# Binding around a loop leucine of a Marinomonas acetyltransferase

A leucine on a surface loop is the landmark of this site, with a short strand and a helix beside it. The target is an N-acetylglutamate synthase-like GNAT family acetyltransferase from Marinomonas, and the binder is a 63-residue helical miniprotein.

Target sequence: MNLTIRAAKIEELESIEALINRSTRELQRGVYEESEIEAALELISGLDTLIHSGQYFVAEIDRRIAGCGGVSLSLDEETSAEIRGFFVAPEYARKGVASSVFDYCEKYCSERGVKSLFLASTLSGESFYRKRGFTEIGRVQEPLSNGQFFQLVNMKKQL

Starting binder: MKPLKRFRRAVREIRPGISEEELEEFIEFVKELFEESGLRKHIPDNEEYIKELLDEFYEEKRR

Backbone model:
């Protein structure tokens, strides 16, 4: 598998959004209700800004985007960064794509003096982050536009 | 170098004559802009994007 990690390009925004939608619908099935999944797609925000900032990355395999994810460096917190927007195409699930993007993001942050990472994980993603040294710091019920709630796990890691 | 210090340095390299007051105003402009986009306290790390944000900041000041 010839995998490369690079910064996303703004012209890829629609392709990335399509990947995110497909990934969420297929990989969260059975973890959340279908109506919760559809409403939760509305929670995805700031993608264009992260791409313009050079802080959203894609894993490319055979000239196709197999996965993506990014980081947000804090204006007010000198040593922390948020991991955001991690998604993998269903056909590439469990093949090291998410790990590769995460390792790239962690290195990116470390090189910039970041000392801690934080994120909000889906229930399905919690074990991935725990294996990478994250610990749970809380759980939240994110309200959805349809009146339902989307449970997330807030996690943190010291670098 | 810490992310905020790196950001301030990048802004000053793009605009060497920027005053401390203008720099703080720019930082607030960026914070407000990104919060509306759902990214709280985000620092861009791309020099060309920082230049674009500075251009937008000064255009807003002229209005």
């Amino acid at each position: 598998m010839n995998l490369t990690i690079r910064a996303a390009k703004i012209e890829e925004l629609e392709s990335i959004e399509a990947l995110i939608n497909r990934s969420t619908r297929e990989l969260q099935r059975g973890v959340y209700e279908e109506s919760e999944i559809e409403a939760a797609l509305e929670l995805i925000s700031g993608l264009d800004t992260l791409i313009h900032s050079g802080q959203y990355f894609v894993a490319e395999i055979d000239r196709r985007i197999a996965g993506c994810g990014g980081v947000s460096l804090s204006l007010d917190e000198e040593t922390s960064a948020e991991i955001r927007g991690f998604f993998v195409a269903p056909e590439y699930a469990r093949k090291g794509v998410a790990s590769s993007v995460f390792d790239y993001c962690e290195k990116y942050c470390s090189e910039r003096g970041v000392k801690s990472l934080f994120l909000a994980s889906t229930l399905s993603g919690e074990s991935f982050y725990r294996k990478r040294g994250f610990t749970e710091i809380g759980r939240v019920q994110e309200p959805l536009s349809n009146g339902q709630f989307f449970q997330l796990v807030n996690m943190k890691k010291q670098l | 170098m810490k992310p905020l210090k790196r950001f301030r340095r990048a802004v000053r390299e793009i605009r060497p004559g920027i005053s401390e007051e203008e720099l703080e105003e720019f930082i607030e402009f960026v914070k407000e802009l990104f919060e509306e986009s759902g990214l709280r306290k985000h620092i861009p790390d791309n020099e060309e994007y920082i230049k674009e944000l500075l251009d937008e900041f000064y255009e807003e000041k002229r209005r």

All structures and effects on binding here are computed, not measured. Each mutant is made from, and compared with, the best design so far.

## The binder loop opposite Gln55

D45G removes a side chain from the loop between binder helices 2 and 3. The aspartate forms a salt bridge with target Arg112, hydrogen-bonds to Tyr108 and rests on Gln55, which also bonds to its backbone. There is reason to expect that D45G makes binding weaker. No reliable pose emerges; presumably glycine gives up the side-chain contacts and loosens the loop.

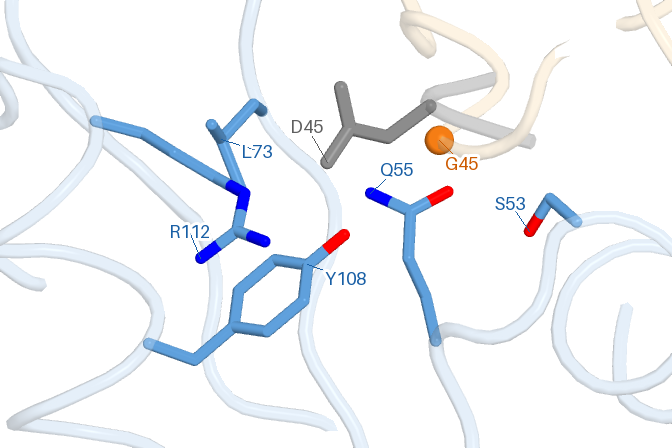
D45G near target Gln55, Tyr108 and Arg112, with the old side chain gray, the new residue orange and the target blue. Each close-up shows one of several predicted models, with close polar atoms joined by dashes; some don't hold up in repeat predictions, and the text doesn't count them.

D45Y replaces the same salt-bridging aspartate with a phenol. After this mutation, the binder is predicted to bind far more loosely. Again it cannot be placed with confidence, so the cause is uncertain.

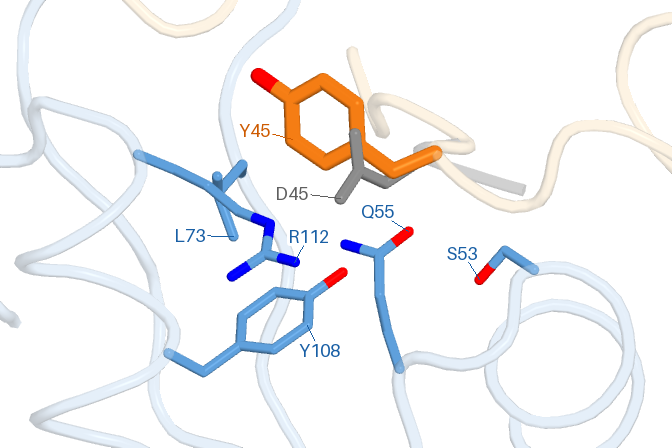
D45Y beside target Gln55, Tyr108 and Arg112.

## The binder helices around Leu75

L4N puts an amide in helix 1, where Leu4 lies against target Leu75. The predicted consequence for complex formation is essentially nil, and the starting design stays. Asn4 hydrogen-bonds to the Leu75 backbone and binder Ile27 reaches that leucine, while binder Asn46 loses its backbone bond to target Ser53. These changes may cancel.

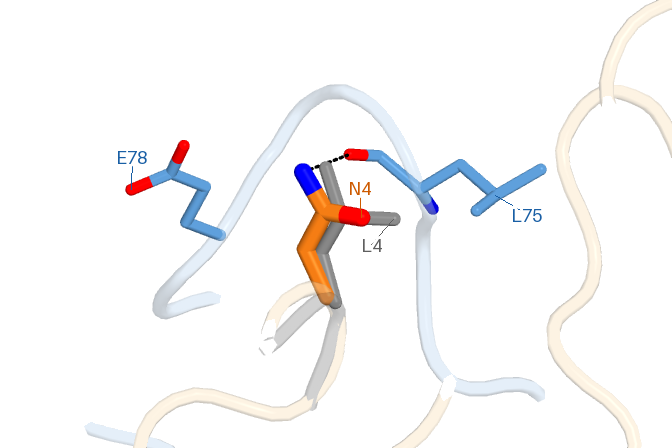
L4N with target Leu75 and Glu78.

V30L lengthens a helix 2 valine that only grazes target Leu75. Taken on its own, it appears to favor binding in the model, and it is carried forward. Leu30 makes no persistent target contact here, and binder Phe7 leaves Leu75, so the contacts do not explain the gain.

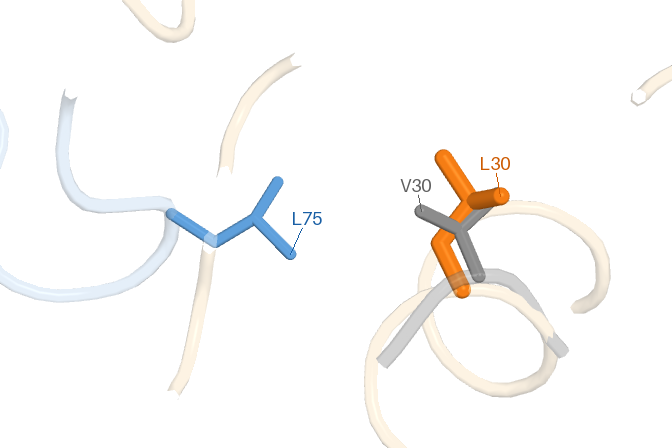
V30L next to target Leu75.

## The binder loop and its flanking helices

D45F, now alongside Leu30, exchanges the aspartate that engages target Ser53, Gln55, Tyr108 and Arg112 for a plain aromatic ring. Predicted binding moves upward, making this the best design so far. Phe45 keeps the backbone bond to Gln55 and lies against Gln55, Leu73 and Arg112. Elsewhere, binder Pro3, Phe7 and Ser37 gain contacts with target Gly113, Leu75 and Thr49, respectively. Nonpolar packing can evidently replace the salt bridge. Tyrosine may have suffered for its hydroxyl, although it was tried without Leu30.

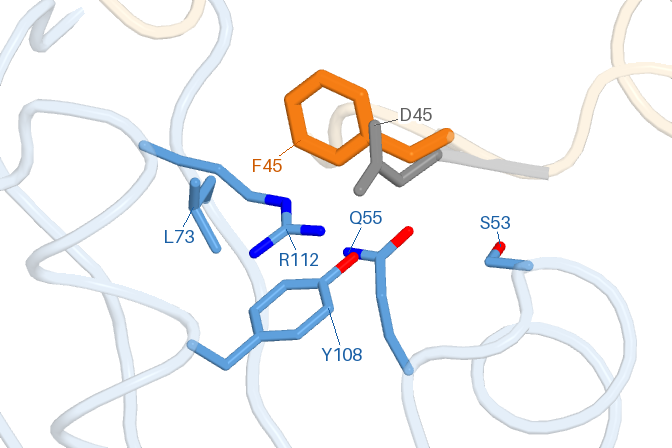
D45F among target Gln55, Leu73, Tyr108 and Arg112.

S37E alters the end of helix 2, where the serine hydrogen-bonds to target Thr49 and, backbone to backbone, to Gly46. We should expect much weaker binding. There is no dependable pose, but a long, charged side chain probably fits poorly where the chains approach so closely.

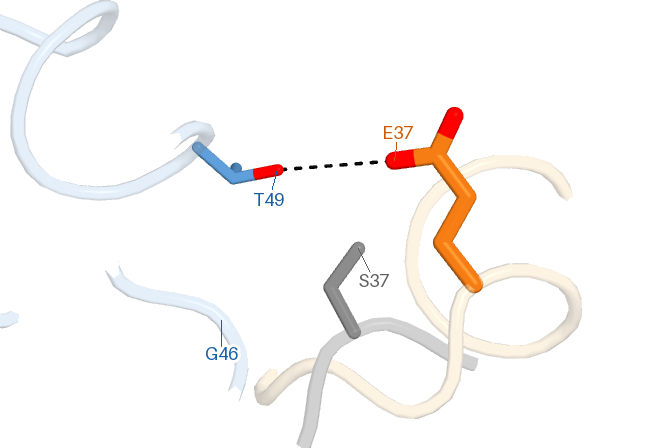
S37E opposite target Gly46 and Thr49.

P44F replaces a loop proline that just brushes target Ser53 and Gln55. Afterward, the modelled binder holds more loosely. Phe44 settles against Ser53 and binder Pro3 reaches target Val114, but binder Phe45 loses Gln55 and Asn46 loses its backbone bond to Ser53. Proline's rigidity may be what positions these neighbors.

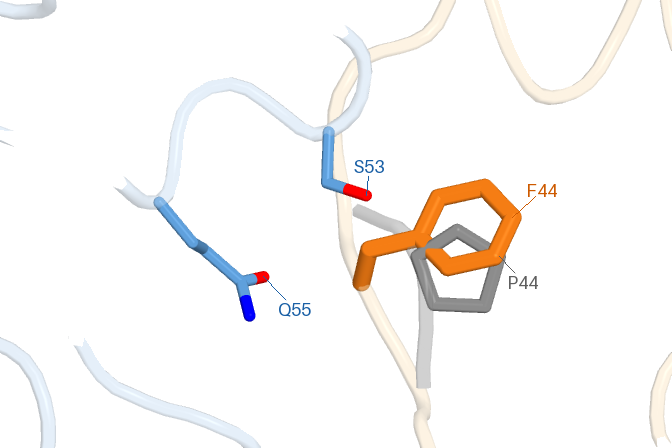
P44F near target Ser53 and Gln55.

K31Y puts a ring in helix 2 where a lysine lies along target Leu75. The computed result for the complex is a loss. Tyr31 hardly meets Leu75, and the contacts of binder Ser37 with target Thr49 and of Phe45's packing against Gln55 go too. Lysine's flexible methylenes seem to follow the leucine better than a rigid ring can.

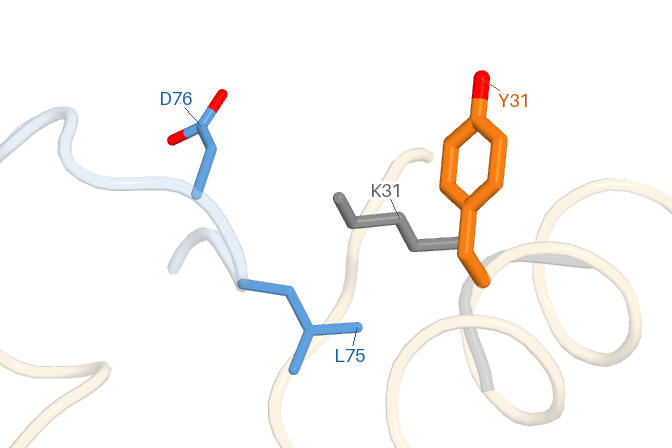
K31Y beside target Leu75 and Asp76.

N46Q adds a methylene to a loop asparagine that touches target Ser53 and bonds to its backbone. By itself, it is predicted to disfavor binding strongly. Gln46 keeps both interactions, although binder Ser37 loses its bond to target Thr49 and Phe45 stops resting on Gln55. The local contacts do not account for so large a drop.

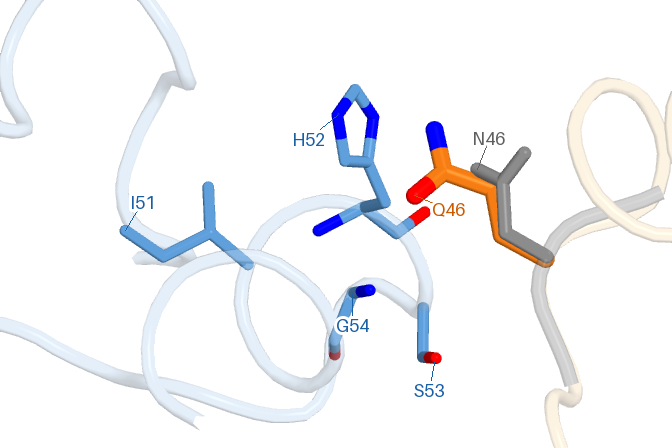
N46Q with target His52, Ser53 and Gly54.

L4T swaps the helix 1 leucine on target Leu75 for a short, branched, polar residue. The predicted direction is sharply downward. Thr4 touches Leu75 and Asp76 and bonds to their backbones, yet binder Pro3, Lys41 and Phe45 lose packing against target Gly113, Leu75 and Gln55, respectively. Since asparagine was tolerated earlier, branching near the helix backbone is a likelier culprit than polarity.

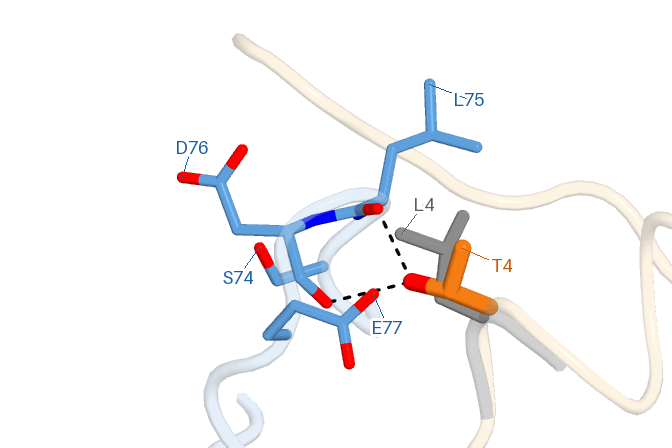
L4T along target Ser74, Leu75, Asp76 and Glu77.

R6W changes a helix 1 arginine that now bonds to the backbone of target Glu111 and lies against Arg112. There is reason to expect weaker binding. Trp6 finds no lasting contact, and binder Pro3, Ser37 and Lys41 also lose interactions. Arginine's reach and hydrogen bonding apparently outweigh the nearby like charge.

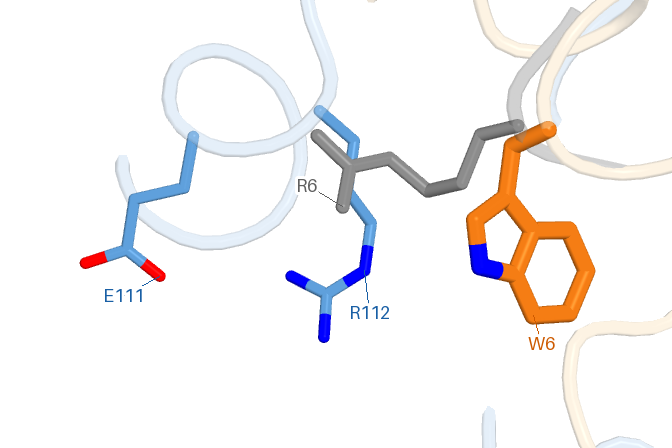
R6W facing target Glu111 and Arg112.

Y49W enlarges the helix 3 ring resting on target His52 and Ser53. After Y49W, the binder is expected to bind far more loosely. No trustworthy pose results; the indole may be too broad for this spot on the target helix.

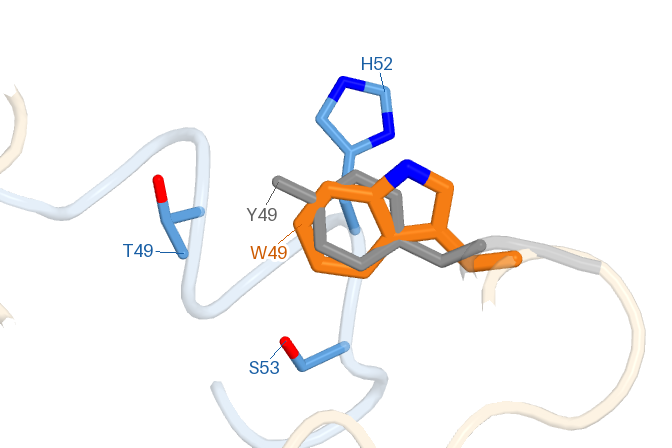
Y49W near target Thr49, His52 and Ser53.

## The target stretch from Leu73 to Leu75

L30I shifts the branch point of binder Leu30, which in the best design so far does contact target Leu75. The modelled consequence is a loss of binding. Ile30 scarcely reaches Leu75, binder Ile27 and Lys41 stop packing against it, and binder Gly38 loses its backbone bond to target Arg84. Valine and isoleucine both branch at the beta carbon, which suggests that leucine's shape suits this helix better.

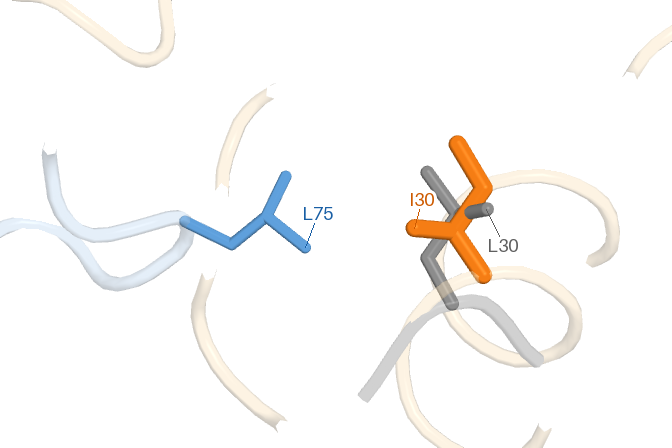
L30I beside target Leu75.

I43A trims a loop isoleucine that covers target Leu73, Ser74 and Leu75 while its backbone bonds to Gln55 and Leu73. Taken alone, it is predicted to favor binding, and it joins the best design so far. Ala43 keeps the backbone bonds and still touches Leu75, though binder Lys41 and Phe45 shed packing on Leu75 and Gln55. Lost contacts hardly explain a gain; perhaps the smaller residue lets the backbones pair with less strain.

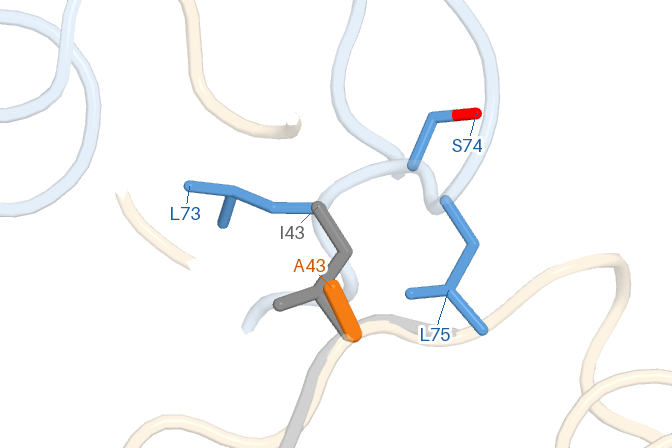
I43A against target Leu73, Ser74 and Leu75.

## The patches around target Gly46 and Leu73

S37N places an amide at the end of helix 2, where the serine's backbone bonds to target Gly46. Predicted binding moves neither up nor down, so serine stays. The Asn37 backbone bonds to target Ser45 instead, seemingly an even trade. A compact, neutral residue may fit where glutamate did not.

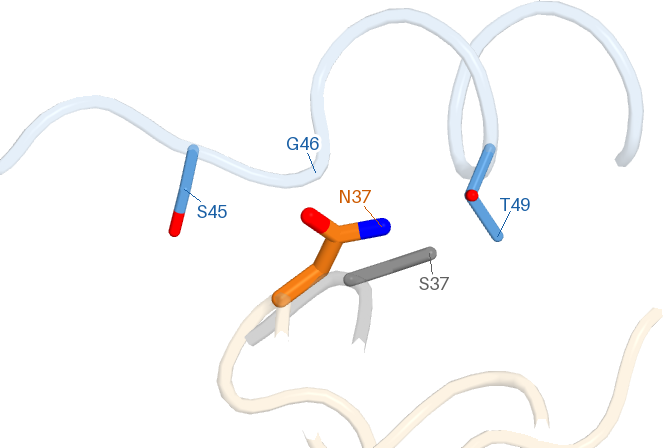
S37N with target Ser45, Gly46 and Thr49.

F45W expands the loop phenylalanine, which lies on target Leu73 and bonds through its backbone to Gln55. The expectation is much weaker binding. The mutant has no convincing pose. Together with tyrosine, this suggests a site that accepts a phenyl ring but not a larger, more polar one.

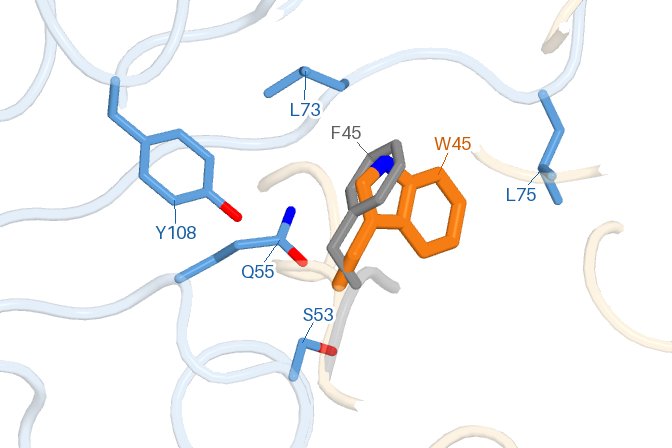
F45W laid onto the earlier design's pose, near target Gln55, Leu73 and Tyr108.

P3V replaces the proline at the start of helix 1, which touches target Leu73 and Gly113. With valine there, the binder is predicted to hold more loosely. Val3 retains only Leu73. Binder Ser37 gains backbone bonds to target Ser45 and Arg84, but binder Leu4 leaves Asp76, and Ile27 and Leu30 leave Leu75. Proline may help seat the helices around the target loop.

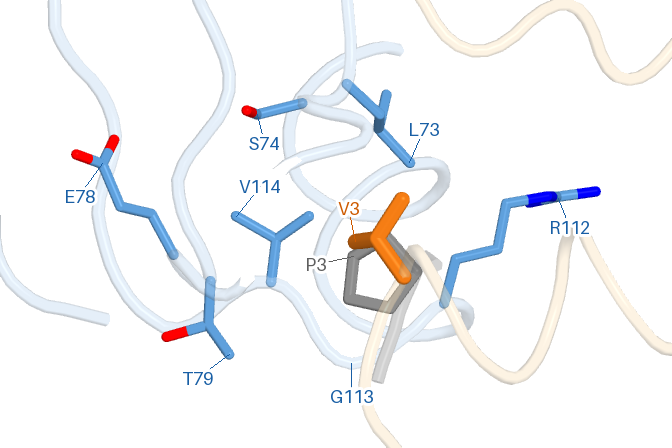
P3V among target Leu73, Gly113 and Val114.

L39F enlarges a loop leucine nestled among target Gly46, Thr49, Leu50 and Arg84. Its computed consequence is a large loss. Phe39 keeps those neighbors and adds Ser45 and Leu47, while binder Pro44 meets target Ser53. The extra contact probably reflects crowding.

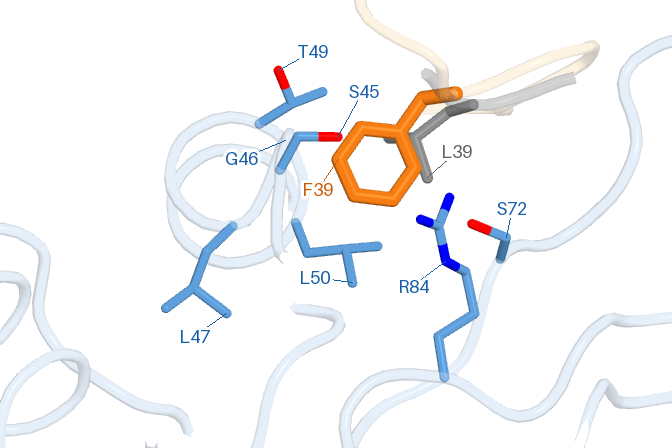
L39F amid target Gly46, Thr49, Leu50 and Arg84.

F34Y adds a hydroxyl to the helix 2 ring lying on target Thr49. On its own, it appears to disfavor binding heavily in the model. Without a reliable pose, one can only suspect that the hydroxyl clashes or is buried without a partner.

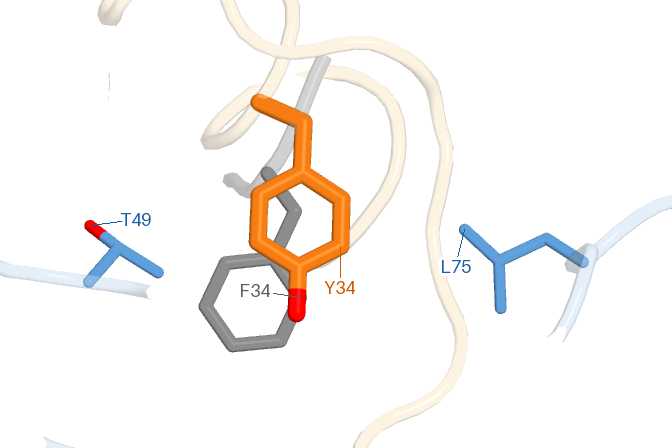
F34Y with target Thr49 and Leu75.

## The whole interface

The best design overall is V30L+I43A+D45F. It is predicted to bind far better than the start, with a confidently modelled interface.

Final binder: MKPLKRFRRAVREIRPGISEEELEEFIEFLKELFEESGLRKHAPFNEEYIKELLDEFYEEKRR

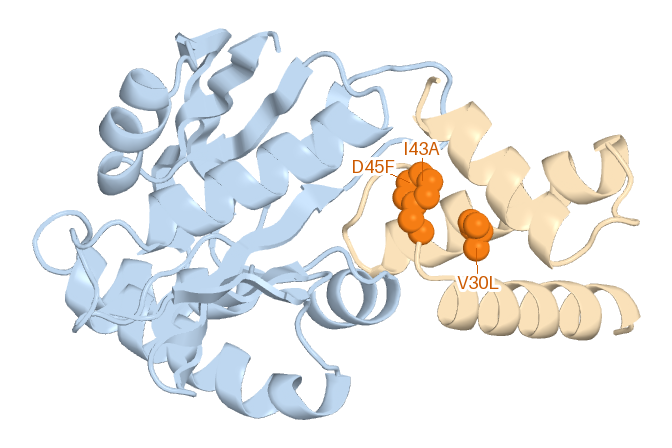
The final complex, with the target pale blue, the binder pale orange and the side chains of V30L+I43A+D45F as orange spheres.

The predictions favor a largely nonpolar collar around target Leu75, built from binder Leu4, Phe7, Ile27, Leu30, Ala43 and the stem of Lys31. Binder Lys31 and Lys41 also form salt bridges with target Asp76. The binder loop attaches through its backbone at positions 41, 43, 45 and 46, while its His42 hydrogen-bonds to target Ser53 and Ser72.

In that loop, the predictions prefer leucine at 39, alanine at 43, proline at 44, phenylalanine at 45 and asparagine at 46. In the binder helices they favor Pro3, Arg6, Phe34, Tyr49 and a small, neutral polar residue at 37. They argue against beta branching at 4 and 30, glutamate at 37, aromatic rings at 6, 31, 39 and 44, and enlarging the rings at 34, 45 and 49. This target appears to reward side chains that leave the loop backbone well seated more than it rewards extra bulk.